Q: The target is the PB1 domain of rice auxin-responsive protein IAA10: AGWVKVNMDGEVIGRKVDLNAHRSYKTLALALELMFTKPSIGLCASHNTNSLKLLDNSAEYQLTYEDRDGDWMLVGDVPWEMFVSSVKRLRIMRTSD

The starting antibody Fv is: VH: QVQLQESGPGLVKPSETLSLTCTVSGFSIKGLPWHWVRQAPGKGLEWLGVIVASGSSYYNTPFTSRLTISVDTSKNQFSLKLSSVTAADTAVYYCARMFLRTFDHWGQGTLVTVSS VL: EIVLTQSPDFQSVTPKEKVTITCRASQSVDKFLHWYQQKPDQSPKLLIKHASTLNSGIPSRFSGSGSGTDFTLTINSLEAEDAATYYCQQSESDPFTFGQGTKLEIK

A model of the two together, with the target as the first chain:
Amino acid sequence: AGWVKVNMDGEVIGRKVDLNAHRSYKTLALALELMFTKPSIGLCASHNTNSLKLLDNSAEYQLTYEDRDGDWMLVGDVPWEMFVSSVKRLRIMRTSD
Amino acid sequence: QVQLQESGPGLVKPSETLSLTCTVSGFSIKGLPWHWVRQAPGKGLEWLGVIVASGSSYYNTPFTSRLTISVDTSKNQFSLKLSSVTAADTAVYYCARMFLRTFDHWGQGTLVTVSS
Amino acid sequence: EIVLTQSPDFQSVTPKEKVTITCRASQSVDKFLHWYQQKPDQSPKLLIKHASTLNSGIPSRFSGSGSGTDFTLTINSLEAEDAATYYCQQSESDPFTFGQGTKLEIK
Repeated sequence: AGWVKVNMDGEVIGRKVDLNAHRSYKTLALALELMFTKPSIGLCASHNTNSLKLLDNSAEYQLTYEDRDGDWMLVGDVPWEMFVSSVKRLRIMRTSD
Repeated sequence: QVQLQESGPGLVKPSETLSLTCTVSGFSIKGLPWHWVRQAPGKGLEWLGVIVASGSSYYNTPFTSRLTISVDTSKNQFSLKLSSVTAADTAVYYCARMFLRTFDHWGQGTLVTVSS
Repeated sequence: EIVLTQSPDFQSVTPKEKVTITCRASQSVDKFLHWYQQKPDQSPKLLIKHASTLNSGIPSRFSGSGSGTDFTLTINSLEAEDAATYYCQQSESDPFTFGQGTKLEIK
């Protein structure tokens, strides 16, 4: 369906995102970046807005997803329609750990 | 360390099916997507489609009726079949891996000629 | 689908010169524009990823710039081994597409 769970490494609280509200990886990534760096998610004074770049190869984090076979895949490497039809949940994963 | 190698017949008759296999060594085909790209002689590169280890695939629009991509995880291979070929399908066929939105590893390519 | 148009189609260049190749996308590809080098009878080789990031093992004389619709590949101080055909490729949206190619020859 359209809503999937999203968890970020190092954060206790997960979120949900509606995949049907997006038509591209760019708009999805921007929404997730905002969702996990806004003060509304209970962050202290750290203001993580500049560190979360999900589609940038210089970023600390990568966006991954679990497909319907349970395999974890990088978001962005398959056509959008293929991704949307196969995703079970999303994980914002720390790249260097 | 990662190597991709295309194999299959180099000559195919018109109206028949072109069939190729890509053998992946040094890396498991699980977890990343695997692509076919072709290049007609003297021409540019054309993306054909993609498959993941689950068997899910997606094809470039002009090929949806003729193209089948399949995967055999036990042999660490993925394959291409293109039916009803014509001379326009004569090309060098490459298998490639996508990582972080780029084709970072390519097979050496195999020329397939469609001719009677 | 996104059409990538390269310029020039062909260029004959002298060693040590600076070479510039452009790629224009028919709609924004953000930074998901990549450059490949292909020598005769060889497979493509990834040079630049995400518009400007040099791939591992690629000489520093290669660089890329741009975002959105206008991108440039630059070869600073051309070497004889750089004679090849260069392709841009976008992975912003399906179908993934390549530019028509730019052939560089050494003269």

Where do they meet?

A: Mainly along target residues Met73 to Met82, which run from a strand through a loop into a helix, mixing hydrophobic and acidic side chains. All structures and binding outcomes here come from computation, not measurement. Binder residues are marked HC (heavy chain) or LC (light chain), target residues are unmarked, and each chain is numbered sequentially.

Q: What does aspartate in place of HC Phe99 do?

A: The predicted effect is strongly negative. The ring rests against Leu74, whereas the variant has no reliable pose. Lost packing or repulsion from nearby Asp77 could be responsible.

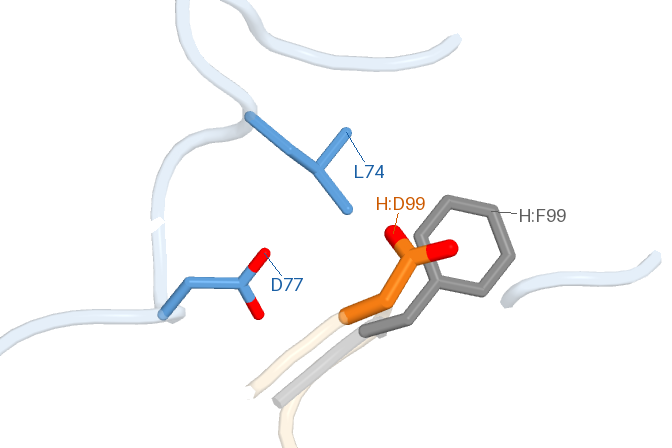
Aspartate in place of HC Phe99 near Leu74 and Asp77, with the old side chain gray, the new orange and target residues blue. Here and below, any dashes link polar atoms that lie close in one sampled model; a bond that most other predictions lack is treated as absent in the text.

Q: And aspartate in place of HC Ser56?

A: The prediction is neutral. Serine grazes Met82, while aspartate forms a salt bridge with Arg68, perhaps only repaying the cost of shedding water.

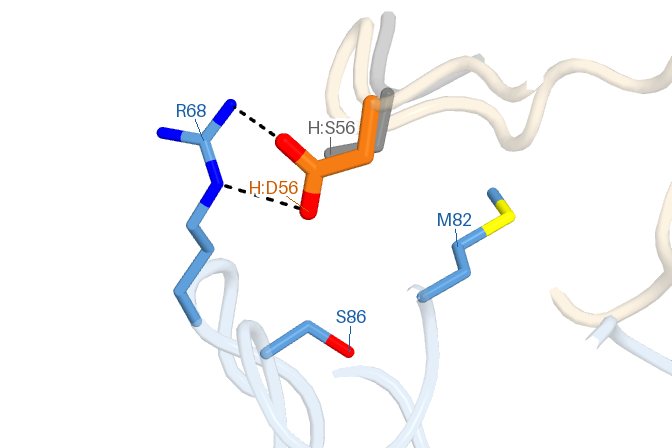
Aspartate in place of HC Ser56, with Arg68, Met82 and Ser86.

Q: Valine in place of HC Gly31?

A: This step has a large negative predicted effect. Glycine lightly touches Trp72 and Met73; with valine, the binder cannot be placed confidently. The loop may need glycine's small size or backbone freedom.

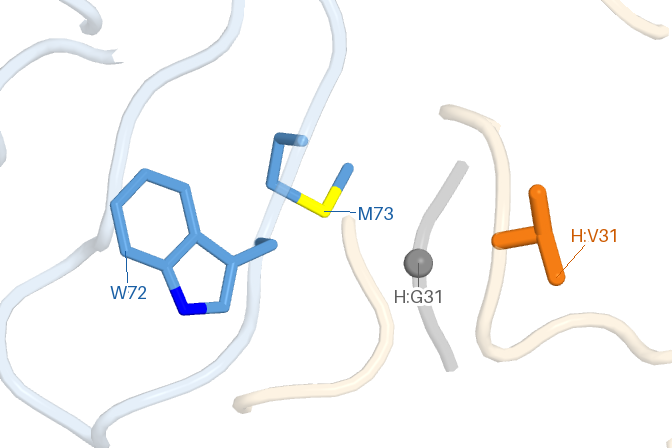
Valine in place of HC Gly31, with Trp72 and Met73.

Q: Leucine in place of LC Phe32?

A: Little change is predicted. Packing shifts from Leu55 to Leu52, apparently an even hydrophobic trade, while neighboring contacts rearrange.

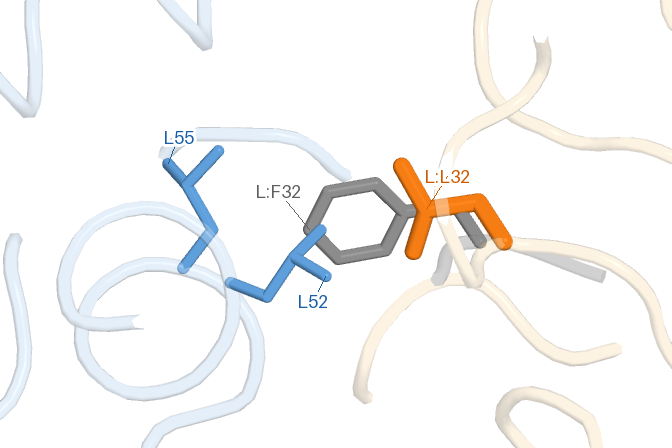
Leucine in place of LC Phe32, with Leu52 and Leu55.

Q: What about tyrosine in place of HC Gly31, with lysine in place of both HC Arg101 and LC Thr53?

A: Together, their predicted effect is strongly negative. Beforehand, HC Arg101 touches Gly76 and makes a backbone hydrogen bond to Asp77, and LC Thr53 skims Asn57; afterward, no dependable pose emerges. The valine result makes losing HC Gly31 a suspect, though the lysines may contribute.

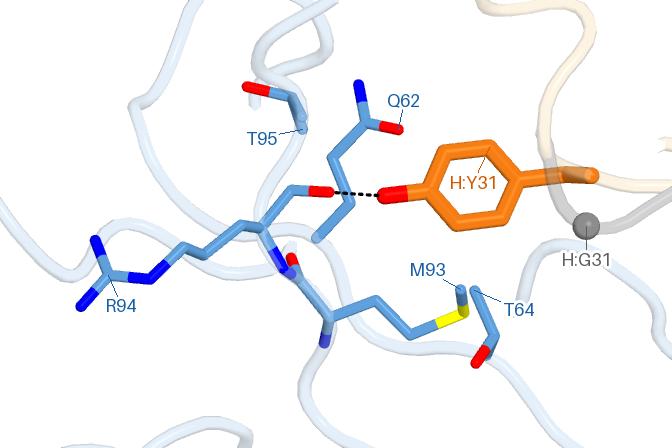
Tyrosine in place of HC Gly31, with the old binder overlaid on the new pose, near Gln62, Thr64 and Arg94.

Q: Glutamine in place of HC Leu100?

A: The predicted effect is positive, so this variant replaces the start as the incumbent, the best design so far. The backbone hydrogen bond to Asp77 persists, while packing moves from Leu74 to Asn57. An amide plausibly suits that polar neighbor.

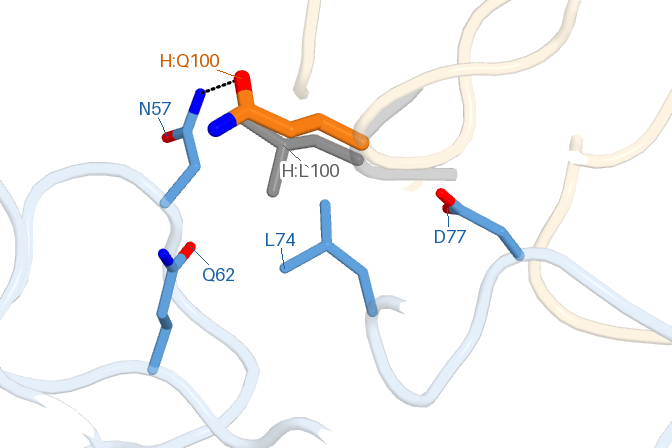
Glutamine in place of HC Leu100, with Asn57, Leu74 and Asp77.

Q: Alanine in place of LC Asp94?

A: The prediction is positive, and the substitution is carried forward. Both residues lie against Pro79, and HC Tyr58 regains contact with Glu81. Removing a carboxylate probably helps beside a nonpolar ring on an acidic surface.

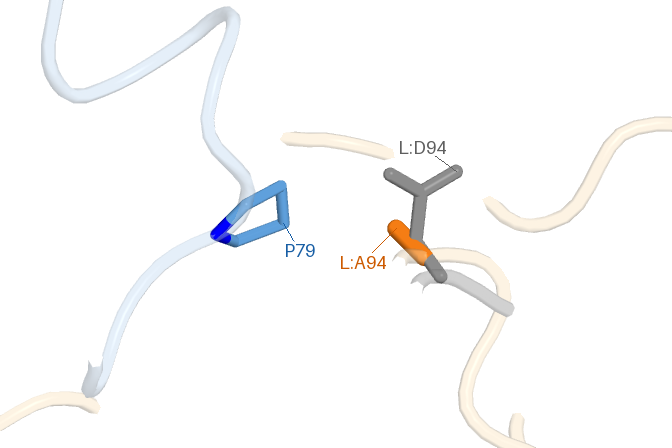
Alanine in place of LC Asp94, with Pro79.

Q: Glutamine in place of HC Ala53?

A: Its predicted effect is negative, so alanine stays. Alanine only brushes Asp69 and Asp71. Glutamine hydrogen-bonds to Asp71, and LC Asp30 gains a salt bridge with Lys26, but HC Ser54 leaves Asp69. Accommodating the longer side chain may cost more than the new bonds return.

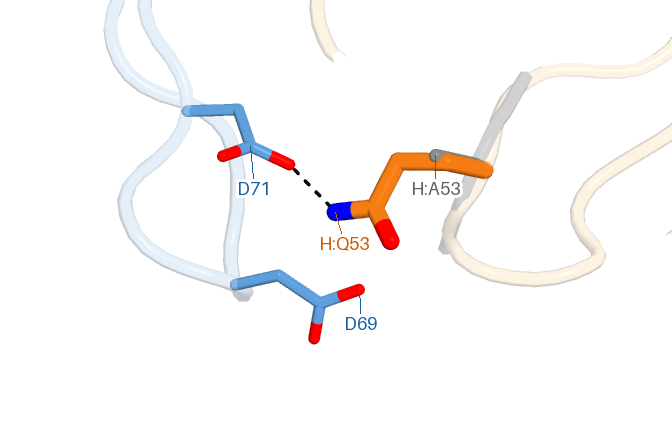
Glutamine in place of HC Ala53, with Asp69 and Asp71.

Q: Methionine in place of LC Phe32?

A: This is predicted to be neutral. Contact with Leu55 dwindles, possibly offset by gains elsewhere, including a hydrogen bond from HC Arg101 to the Gly76 backbone.

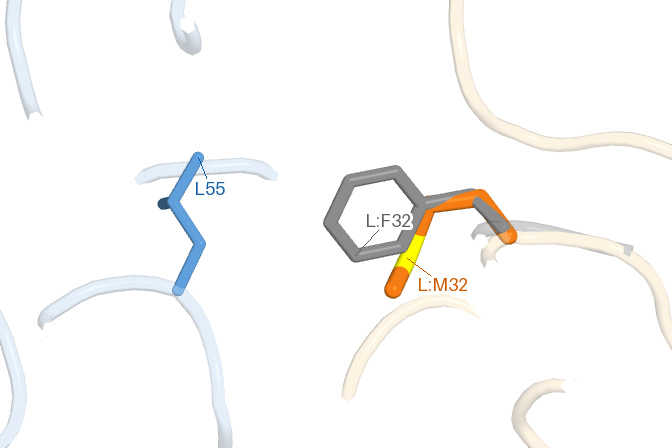
Methionine in place of LC Phe32, with Leu55.

Q: And valine in place of LC Phe32?

A: Again the predicted effect is neutral. Valine loses Leu55 and finds no lasting partner. With three replacements tolerated, the ring seems dispensable, though the incumbent keeps it.

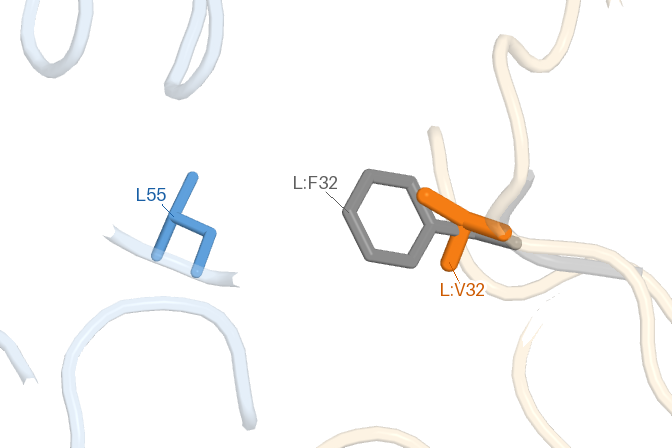
Valine in place of LC Phe32, with Leu55.

Q: What of methionine in place of HC Ile29, isoleucine in place of HC Met98 and tyrosine in place of LC Phe96?

A: The combined predicted effect is positive, and all three enter the incumbent. LC Tyr96 sits against Pro79, which phenylalanine hardly reaches. HC position 98 contacts Asp77 either way, and HC position 29 has no steady target contact before or after. Closer packing on Pro79 is a plausible explanation, but this step cannot assign credit.

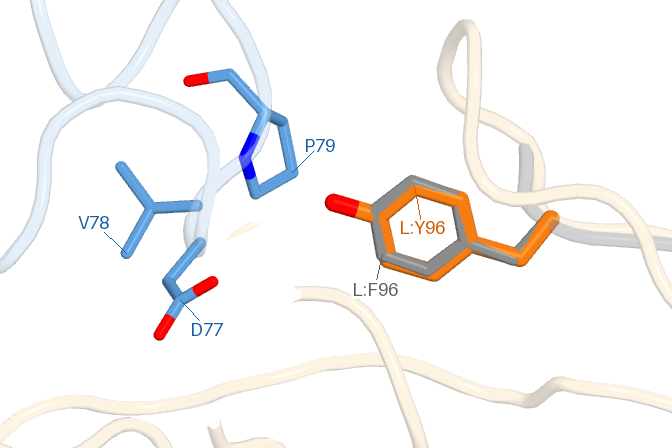
Tyrosine in place of LC Phe96, with Asp77, Val78 and Pro79.

Q: Lysine in place of HC Tyr58?

A: The prediction is level with the incumbent. Lysine keeps the ring's contacts with Pro79 and Met82 and turns the Glu81 contact into a salt bridge. Meanwhile LC His50 loses its hydrogen bond to Asn57, which may cancel any benefit.

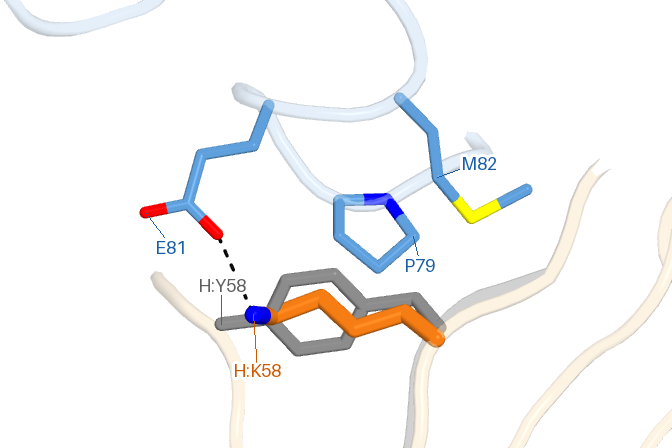
Lysine in place of HC Tyr58, with Pro79, Glu81 and Met82.

Q: Tyrosine in place of HC Leu32?

A: No appreciable effect is predicted. Either side chain merely grazes Met73, suggesting a peripheral position, and contacts elsewhere are both gained and lost.

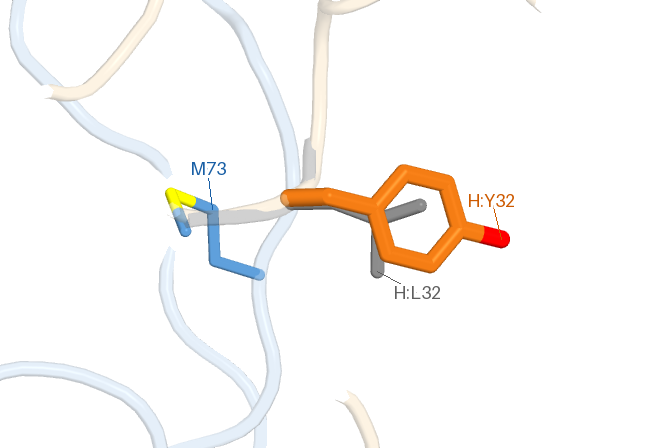
Tyrosine in place of HC Leu32, with Met73.

Q: Phenylalanine in place of both HC Leu32 and HC Tyr58, plus glycine in place of HC Phe99?

A: The set comes out neutral in the prediction. Both phenylalanines preserve their predecessors' contacts. Glycine gives up Leu74 and just reaches Asp77, while HC Gln100 moves from Asn57 to Leu74, perhaps compensating. Since the ring can go here, the earlier aspartate result may owe more to charge, although the surrounding sequence differs.

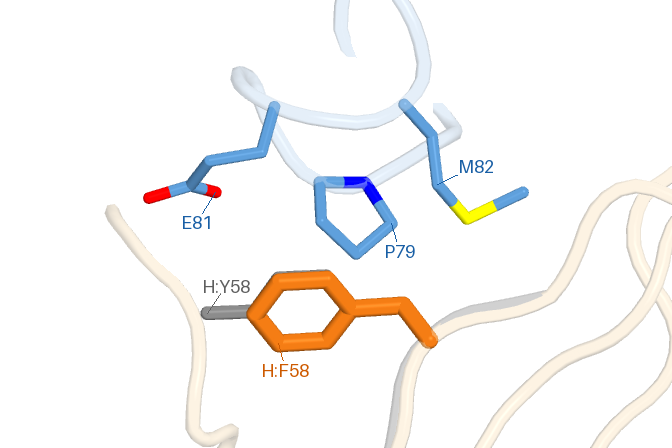
Phenylalanine in place of HC Tyr58, with Pro79, Glu81 and Met82.

Q: Methionine back in place of HC Ile98?

A: The predicted effect is neutral, and isoleucine stays. Both contact Asp77, although the reversion loses a salt bridge between LC Lys31 and Asp56. The earlier gain therefore probably comes from LC Tyr96, HC Met29 or both.

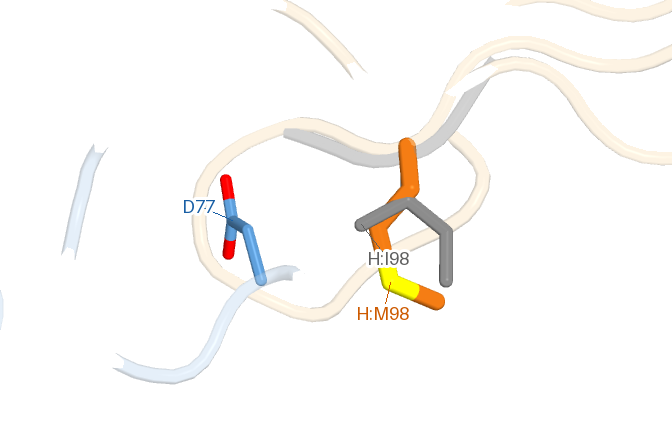
Methionine in place of HC Ile98, with Asp77.

Q: Phenylalanine in place of HC Tyr58, arginine in place of HC Ile98 and glutamate in place of HC Gln100?

A: This combination has a negative predicted effect. Phenylalanine and glutamate retain the existing contacts, arginine trades packing against Asp77 for a hydrogen bond to its backbone, and LC His50 loses Asn57. Glutamate may be repelled by the acidic surface, or arginine may fit poorly; neither is tested alone.

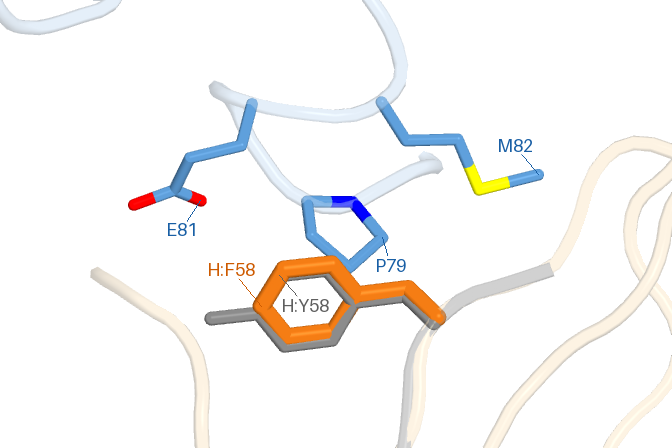
Phenylalanine in place of HC Tyr58, beside Pro79, Glu81 and Met82.

Q: Which design is best overall?

A: The incumbent, predicted to be far better than the start, carries HC Met29, HC Ile98, HC Gln100, LC Ala94 and LC Tyr96: VH: QVQLQESGPGLVKPSETLSLTCTVSGFSMKGLPWHWVRQAPGKGLEWLGVIVASGSSYYNTPFTSRLTISVDTSKNQFSLKLSSVTAADTAVYYCARIFQRTFDHWGQGTLVTVSS VL: EIVLTQSPDFQSVTPKEKVTITCRASQSVDKFLHWYQQKPDQSPKLLIKHASTLNSGIPSRFSGSGSGTDFTLTINSLEAEDAATYYCQQSESAPYTFGQGTKLEIK

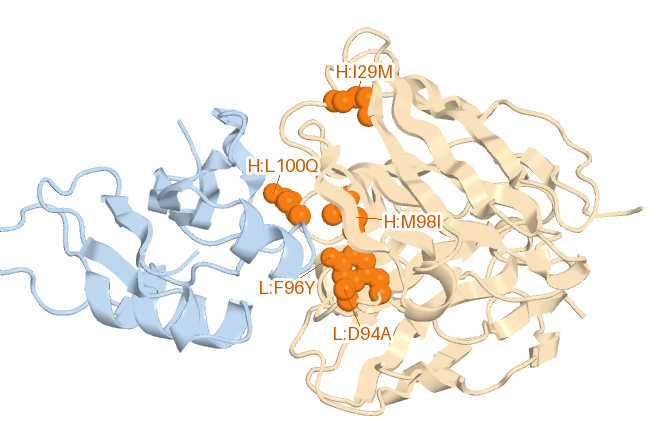
The whole final complex, with the target pale blue, the binder pale orange and side chains that differ from the start as orange spheres.

Q: What does this target want from a binder?

A: The predictions favor nonpolar or aromatic cover around Pro79 and Met82, supplied by HC Val50, HC Val52, HC Tyr58, LC Ala94 and LC Tyr96, though lysine also serves at HC position 58. Asp77 takes packing from HC Pro33 and HC Ile98, plus backbone hydrogen bonds from HC Gln100 and HC Arg101. At the polar edge, HC Gln100 and LC His50 meet Asn57, and LC Lys31 pairs with Asp56.

They also favor keeping HC Gly31 and HC Ala53 small, and avoiding acidic side chains at HC position 99, LC position 94 and possibly HC position 100. An extra salt bridge or hydrogen bond does not by itself ensure better predicted binding.